The target is a PepSY domain-containing protein from Bacillaceae, possibly a single domain of it, with this sequence: MAWKKWLVGVAVGAAAVCAIRAASRPALLPPEKALAMAKQSLSGTRPIRGSWIQSAPERYEKNGLTYTVYRGGICRDDRDDEFWVNAYTGTIVDTKPL

The binder is an antibody Fv with a heavy chain (HC) and a light chain (LC), each numbered sequentially. It starts as: VH: EVQLVQSGPELKKPGASVKVSCKASGYTFTHRAMNWVRQAPGQGLEWMGWIAGGSGAPTYADDFKGRFVFSLDTSVSTAYLQISSLKAEDTAVYYCERFFFPGNWGQGTLVTVSS VL: DIQVTQSPSSLSASVGDRVTITCITSTDVYNGINWYQQKPGKVPKLLISGDNLLEPGVPSRFSGSGSGTDFTLTISSLQPEDVATYYCLQIYNILRTFGQGTKVEIK

Folding the sequences together gives this model.
């Protein structure tokens, strides 16, 4: 008994995913993914009630190093904070009280 | 309970300046940003920008870069909007609003600019 | 900048009618929409915050739905006290954008 017509579609889809990966060049995270990673890193024990992110990356200097970041913010019950998240890795570069 | 109390109405001539105040209570002032919103007579709401409560760093919408200046006095938990070189089209109600959560609004300040 | 288009600009409905107001953004704002009510002569009031969350004290006949670029405010059974102008606000990025408003009236 065969219910396997969909397997052909899967193989074709995989083959159509082009190997355009420029293997050595890093790709920017989509802003929404960077925001999700920032929220996870910053959530701690208090829930985040709101957030925003600038979709255009910017340059940010901290401790003599220059990063490509997304700027954003989070709102908690007790305070708002601004953050800068690494646009390649999704790690928090800096936070400031808003 | 959060309250935002704004200064009273202003009647100004073109070319003058005005400074609207917004005194906050019921929360830690330096922990939240303050929005400014304009509503011209018979028109919709227009977001002007915000000022960070901690750092005092302002962000302005494009149409409000120049003659519009946000500031704070944290010692009295008060935000200010200053408008210089007033024009007739600046006639509007100006609201302060505590962004984001839970969305508290000041009562509004009518600024009328008339010859 | 993220543009926000609200429709309709006005509507007239009977008490008890279901009313829907839409808000469409020029780019994906995910769940980043607030909805406000401004009754005639009053200050605006937050009804629905991001993630379509109903604010405390807001009647349960109000609801928000949608995500991404297409958002709806619904009043399940219009009441006389709901005569107001309704605004959406995108809150996804640092530069906020209001929709132009929807005036709701009773026929």
């Amino acid at each position: 008994m065969a219910w396997k017509k969909w397997l052909v579609g899967v193989a074709v889809g995989a083959a159509a995913v082009c190997a355009i990966r420029a293997a050595s060049r890093p790709a920017l995270l989509p802003p929404e993914k960077a925001l999700a990673m920032a929220k996870q890193s910053l959530s701690g024990t208090r829930p985040i009630r709101g957030s925003w992110i600038q979709s255009a990356p910017e340059r940010y200097e901290k401790n003599g190093l220059t990063y490509t970041v997304y700027r954003g913010g989070i709102c908690r019950d007790d305070r708002d904070d601004e953050f800068w998240v690494n646009a390649y890795t999704g790690t928090i570069v800096d936070t400031k009280p808003l | 309970e959060v309250q935002l109390v704004q200064s009273g109405p202003e009647l100004k001539k073109p070319g003058a300046s005005v400074k609207v105040s917004c005194k906050a209570s019921g929360y830690t002032f330096t922990h939240r940003a303050m929005n400014w919103v304009r509503q011209a007579p018979g028109q919709g709401l227009e977001w002007m920008g915000w000022i960070a409560g901690g750092s005092g760093a302002p962000t302005y919408a494009d149409d409000f870069k120049g003659r519009f200046v946000f500031s704070l006095d944290t010692s009295v938990s008060t935000a200010y909007l200053q408008i210089s070189s007033l024009k007739a089209e600046d006639t509007a109600v100006y609201y302060c609003e505590r962004f984001f959560f839970p969305g508290n609004w000041g009562q509004g300040t009518l600024v009328t600019v008339s010859s | 900048d993220i543009q926000v288009t609200q429709s309709p600009s006005s509507l007239s409905a009977s008490v008890g009618d279901r009313v829907t107001i839409t808000c469409i953004t020029s780019t994906d704002v995910y769940n980043g929409i607030n909805w406000y009510q401004q009754k005639p002569g009053k200050v605006p009031k937050l009804l629905i915050s991001g993630d379509n969350l109903l604010e405390p004290g807001v009647p349960s006949r109000f609801s928000g739905s949608g995500s991404g670029t297409d958002f709806t405010l619904t009043i399940s059974s219009l009441q006389p006290e709901d005569v107001a102008t309704y605004y959406c606000l995108q809150i996804y990025n640092i530069l906020r954008t209001f929709g132009q408003g929807t005036k709701v009236e009773i026929k």

The site comprises helical residues P31, E32 and L35, a mostly strand segment from G50 to Q54, and a charged stretch from C75 to E82, with R71 and L98 nearby. Residues marked HC or LC are the binder's, as are all swaps, and unmarked residues are the target's. All structures and binding changes here come from a model's predictions, not from measurement.

In silico, the affinity of the first candidate, HC R32G + HC F100P, falls far below that of the starting design. HC R32, in CDR-H1, forms a salt bridge with D80 and hydrogen bonds to the backbone of R76 and D77, while HC F100, in CDR-H3, rests against G50 and C75. Glycine and proline can supply neither the charge nor the aromatic surface, but the variant cannot be placed reliably and the loss cannot be divided between the swaps. The starting design remains the running best.

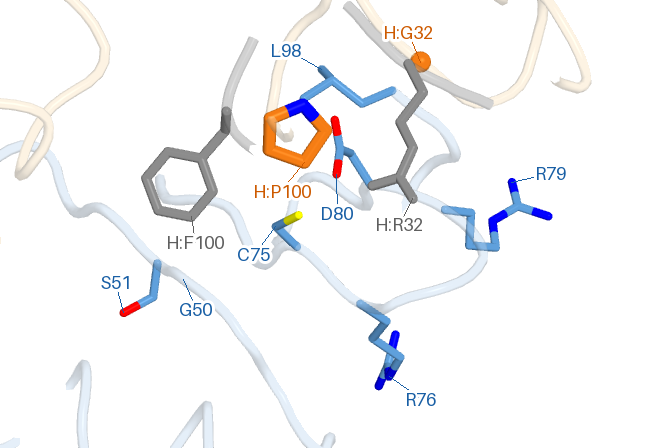
HC R32G + HC F100P, laid onto the earlier design's pose near C75, R76 and D80, with old side chains gray, new ones orange and target residues blue. Throughout, dashed lines are the polar contacts of just the one model drawn; the description keeps to bonds found in a majority of the models.

For the binder carrying HC A33T, predicted association is favored over the running best. The alanine, in CDR-H1, touches L98. Threonine keeps that contact, and its backbone now hydrogen-bonds to D80, so the branched side chain may help by settling the loop against the target. The swap is carried forward.

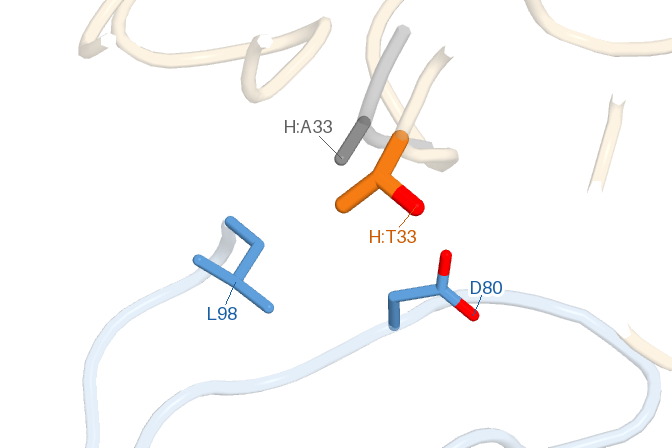
HC A33T with target D80 and L98.

What LC Y30F + LC I91R produces in the model is tighter binding. In CDR-L1, phenylalanine stays against E32 but gives up the tyrosine's hydrogen bond to it. In CDR-L3, the isoleucine only grazes S51 and W52, whereas the longer arginine reaches the backbone of S51 with a hydrogen bond. That bond is a plausible source of the gain, though neither swap is tested alone here. Both are kept.

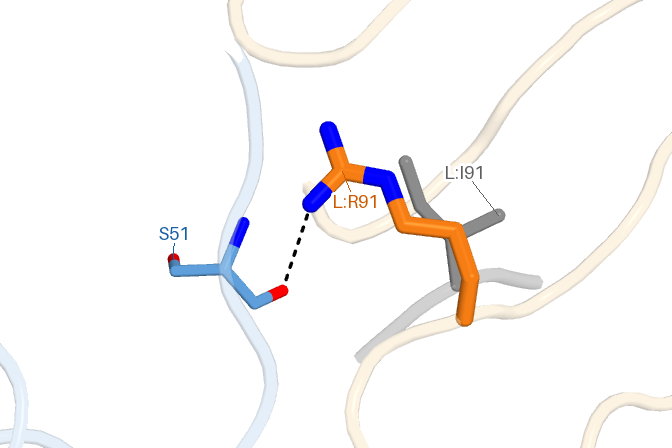
LC I91R with target S51.

The computed affinity of the LC Y92Q variant improves on the running best. This CDR-L3 tyrosine lies against I53 and hydrogen-bonds to the backbone of E32. Glutamine retains only the position's main-chain bond with I53, but LC F30 now spreads onto P31, L35 and I53. Removing one ring seems to let another settle into this hydrophobic patch, and the swap stays.

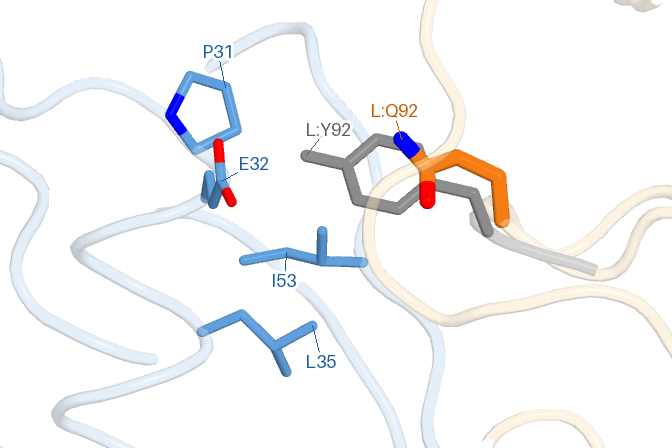
LC Y92Q with target P31, E32, L35 and I53.

With LC N93W, modelled association is disfavored relative to the running best. The asparagine sits at the fringe of W52, I53 and Q54, while tryptophan covers P31, E32, I53 and S55. However, LC F30 loses P31 and I53, and LC I94 loses its backbone hydrogen bond to Q54. The bulky indole probably competes for surface that is already well used, and it is not kept.

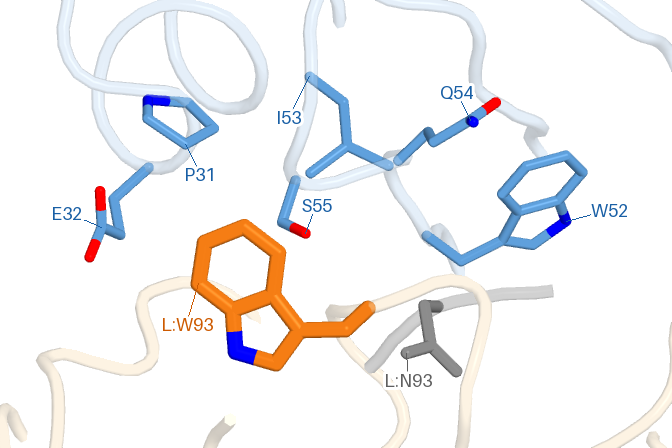
LC N93W with target P31, E32 and W52 through S55.

The combination HC T33Y + HC F101G + HC P102H + LC D28R yields tighter predicted binding. Tyrosine lies across D80 and L98 and reaches E82 with a hydrogen bond, although CDR-H2 loses contacts with L98. LC R28 forms a salt bridge with E32, where the aspartate had no lasting contact. In CDR-H3, glycine gives up the phenylalanine's contact with R49, and HC position 102 has no stable partner before or after. No single swap can be credited, and all four enter the running best.

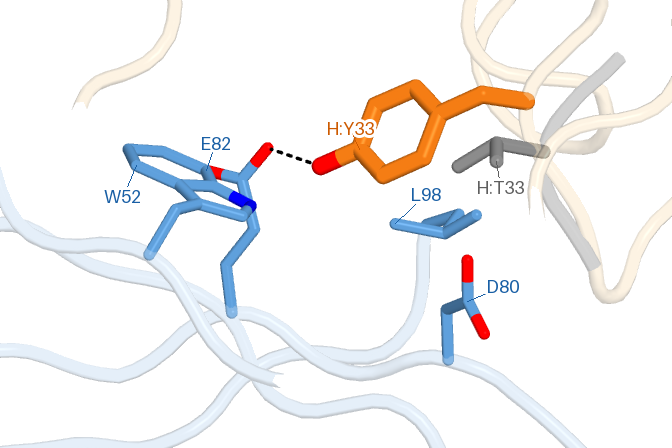
HC T33Y with target W52, D80, E82 and L98.

In silico, the LC F30G variant's affinity declines. The phenylalanine covers P31, E32, L35 and I53, whereas glycine holds none of them, and LC N93 also slips off Q54. Leaving this largely nonpolar patch uncovered is the likely cost, so the ring stays.

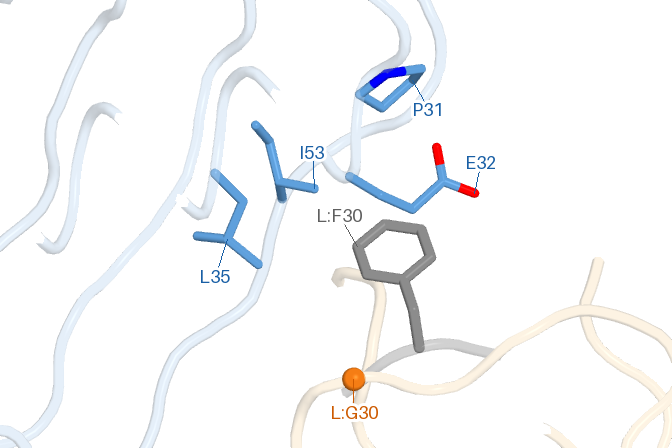
LC F30G with target P31, E32, L35 and I53.

For the binder carrying HC S55T, predicted association is on par with the running best. Threonine's extra methyl group turns a glancing CDR-H2 contact with L98 into a closer one, while LC N31 loses a hydrogen bond to S51. These changes may cancel, or both may be minor. The swap is not adopted.

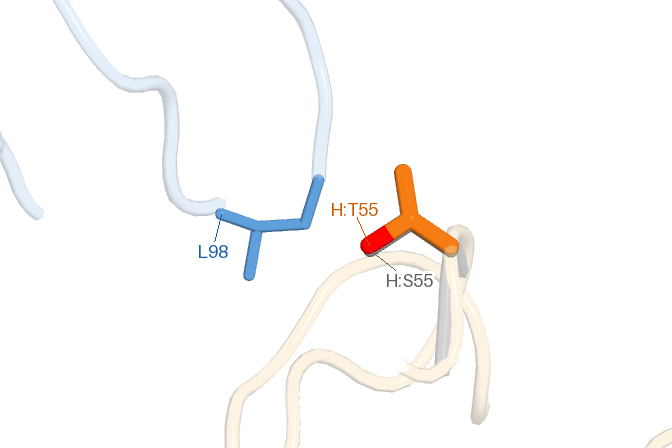
HC S55T with target L98.

What HC A57K produces is essentially unaltered binding in the model. The alanine, in CDR-H2, has no regular partner, and lysine brings a positive charge close to R71. Any repulsion appears negligible, perhaps because a flexible side chain at the rim can turn toward solvent. The running best stands.

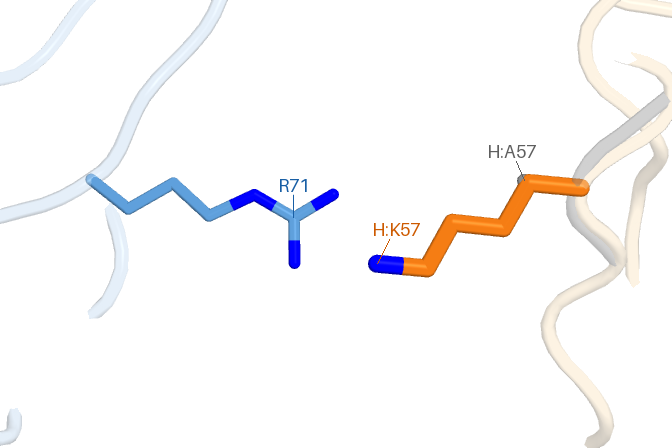
HC A57K with target R71.

The computed affinity of HC Y33T + LC N93D drops below the running best. Threonine restores the backbone bond to D80 and the CDR-H2 contacts with L98, but the tyrosine's bond to E82 disappears, as does one between HC H31 and R79. Aspartate only brushes Q54, against which the asparagine rests. Either swap could be responsible, and neither is kept.

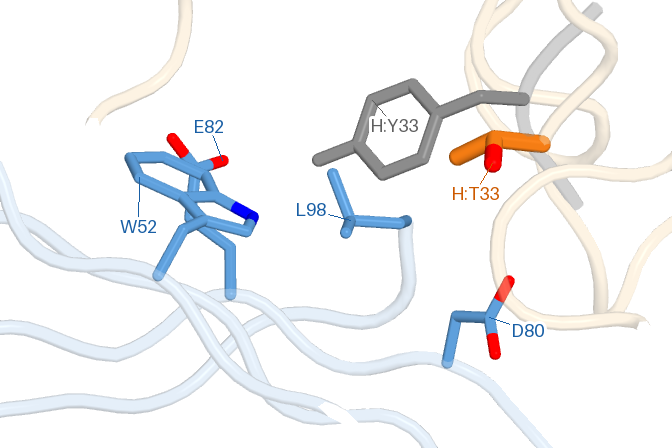
HC Y33T with target W52, D80, E82 and L98.

With HC G54N + HC S55Y + HC F100Y + LC N93L, predicted association is disfavored. HC N54 improves on the glycine's faint contact by hydrogen-bonding to the backbone of L98, while HC Y55 loses the serine's slight touch there. HC Y100 keeps C75 but trades G50 for D80, and LC L93 meets Q54 as the asparagine does. HC H31 also loses its bond to the backbone of D78. The contacts single out no cause, and the set is dropped.

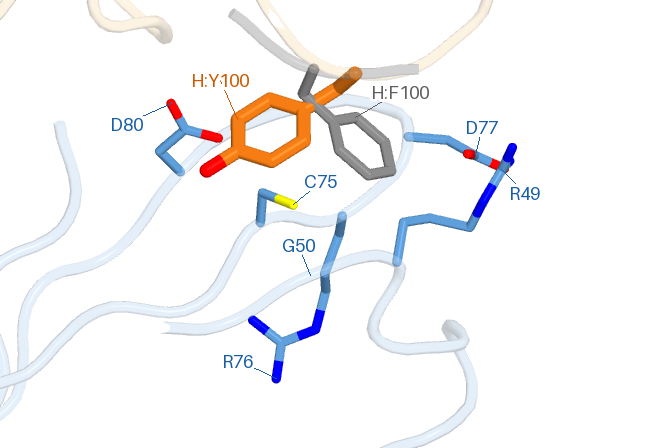
HC F100Y with target R49, G50, C75, R76, D77 and D80.

The swap LC F30Y leaves modelled binding about the same. Tyrosine covers the same patch as phenylalanine and adds a hydrogen bond to the backbone of E32. The ring seems to be what matters, with the hydroxyl perhaps only exchanging a bond to water for one to protein. Phenylalanine is retained.

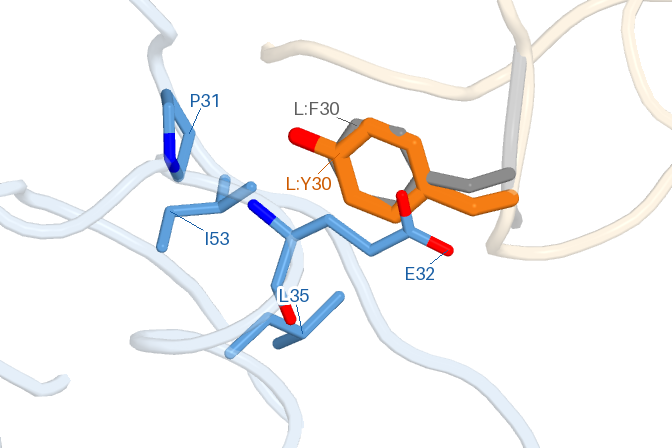
LC F30Y with target P31, E32, L35 and I53.

In silico, the LC R28N variant's affinity is level with the running best. The arginine's salt bridge with E32 gives way to a marginal contact, which suggests that this ion pair contributes little, as is common for solvent-exposed charges. Arginine remains in place.

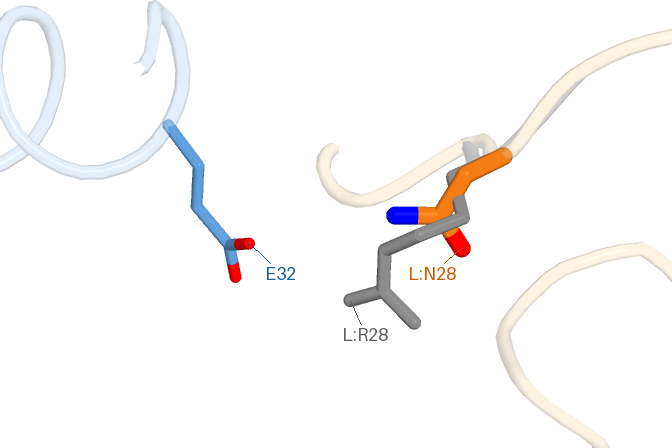
LC R28N with target E32.

For the binder carrying HC R32K + LC F30G, predicted association is strongly disfavored. Lysine preserves the salt bridge with D80 and the backbone bonds to R76 and D77, but leaves R79, while glycine again vacates the hydrophobic patch. LC F30G alone costs less, so lysine probably adds to the loss, perhaps because it lacks arginine's broad, flat guanidinium group. Neither swap is carried forward.

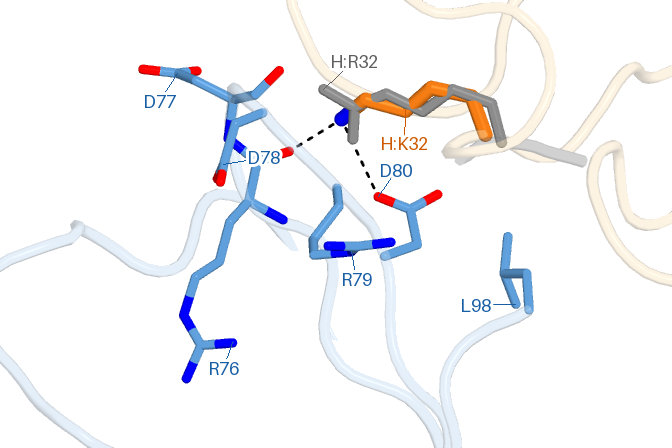
HC R32K with target R76 through D80 and L98.

What HC R32H + LC F30Y produces is weaker predicted binding. Histidine hydrogen-bonds to D80 and the backbone of D78, but lacks the arginine's salt bridge and its bonds to R76 and D77. Tyrosine covers the same residues as LC F30 and is neutral on its own, which points to the shorter, mostly uncharged histidine. The pair is set aside.

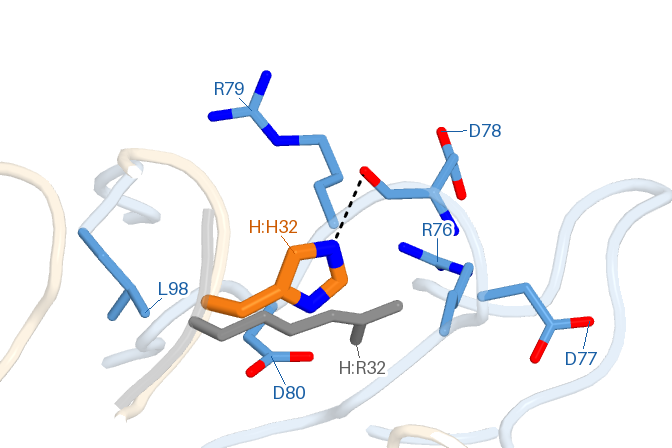
HC R32H with target R76 through D80 and L98.

The computed affinity of the LC R96Y variant declines relative to the running best. At this CDR-L3 position, arginine and tyrosine both merely skim W52, so the contacts do not explain the loss. The arginine is kept.

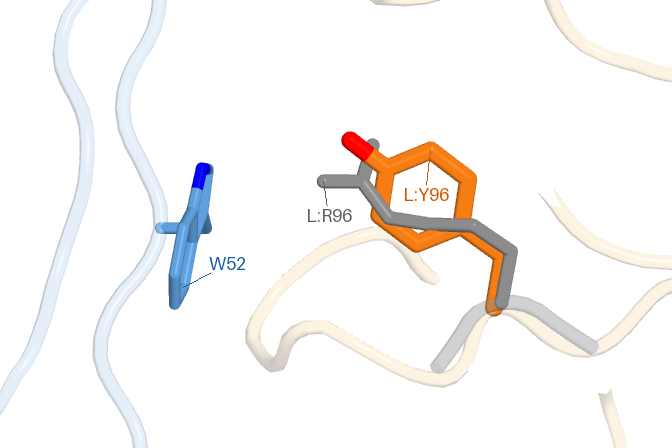
LC R96Y with target W52.

The best design overall is the candidate that introduces HC T33Y + HC F101G + HC P102H + LC D28R, and it also inherits LC Y30F + LC I91R + LC Y92Q. It is predicted to bind far better than the start, with a confidently modelled interface. Its sequence is: VH: EVQLVQSGPELKKPGASVKVSCKASGYTFTHRYMNWVRQAPGQGLEWMGWIAGGSGAPTYADDFKGRFVFSLDTSVSTAYLQISSLKAEDTAVYYCERFFGHGNWGQGTLVTVSS VL: DIQVTQSPSSLSASVGDRVTITCITSTRVFNGINWYQQKPGKVPKLLISGDNLLEPGVPSRFSGSGSGTDFTLTISSLQPEDVATYYCLQRQNILRTFGQGTKVEIK

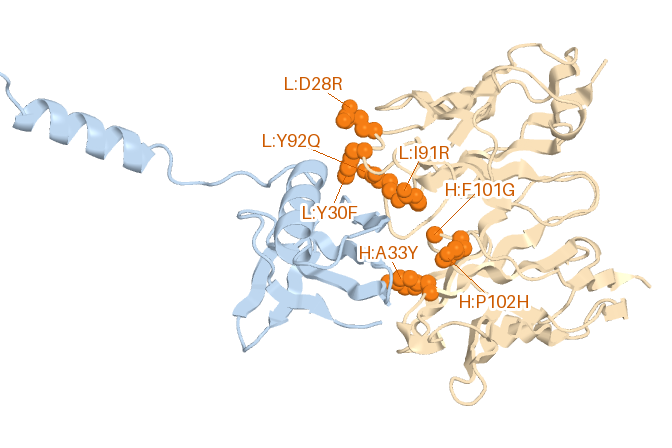
The final complex, with the target pale blue, the binder pale orange and side chains that differ from the start as orange spheres.

On this target, the predictions favor a binder that holds both the charged stretch and the hydrophobic patch. The charged stretch is best served by arginine at HC 32, pairing with D80 and bonding to the backbone of R76 and D77, flanked by HC H31 on R79 and a tyrosine at HC 33 that reaches E82. The patch formed by P31, L35 and I53 calls for phenylalanine or tyrosine at LC 30, with glutamine at LC 92 apparently leaving it room while bonding to the backbone of I53. Between them, the best design sets HC F100 on G50 and C75, HC W50 and LC I94 on W52, and LC N31 on S51, although none of these is tested alone.

The swaps tried at LC 28, HC 55 and HC 57 make little predicted difference on their own. The predictions argue against replacing HC R32, even with lysine, stripping the ring from LC 30, crowding it with tryptophan at LC 93, or exchanging LC R96 for tyrosine.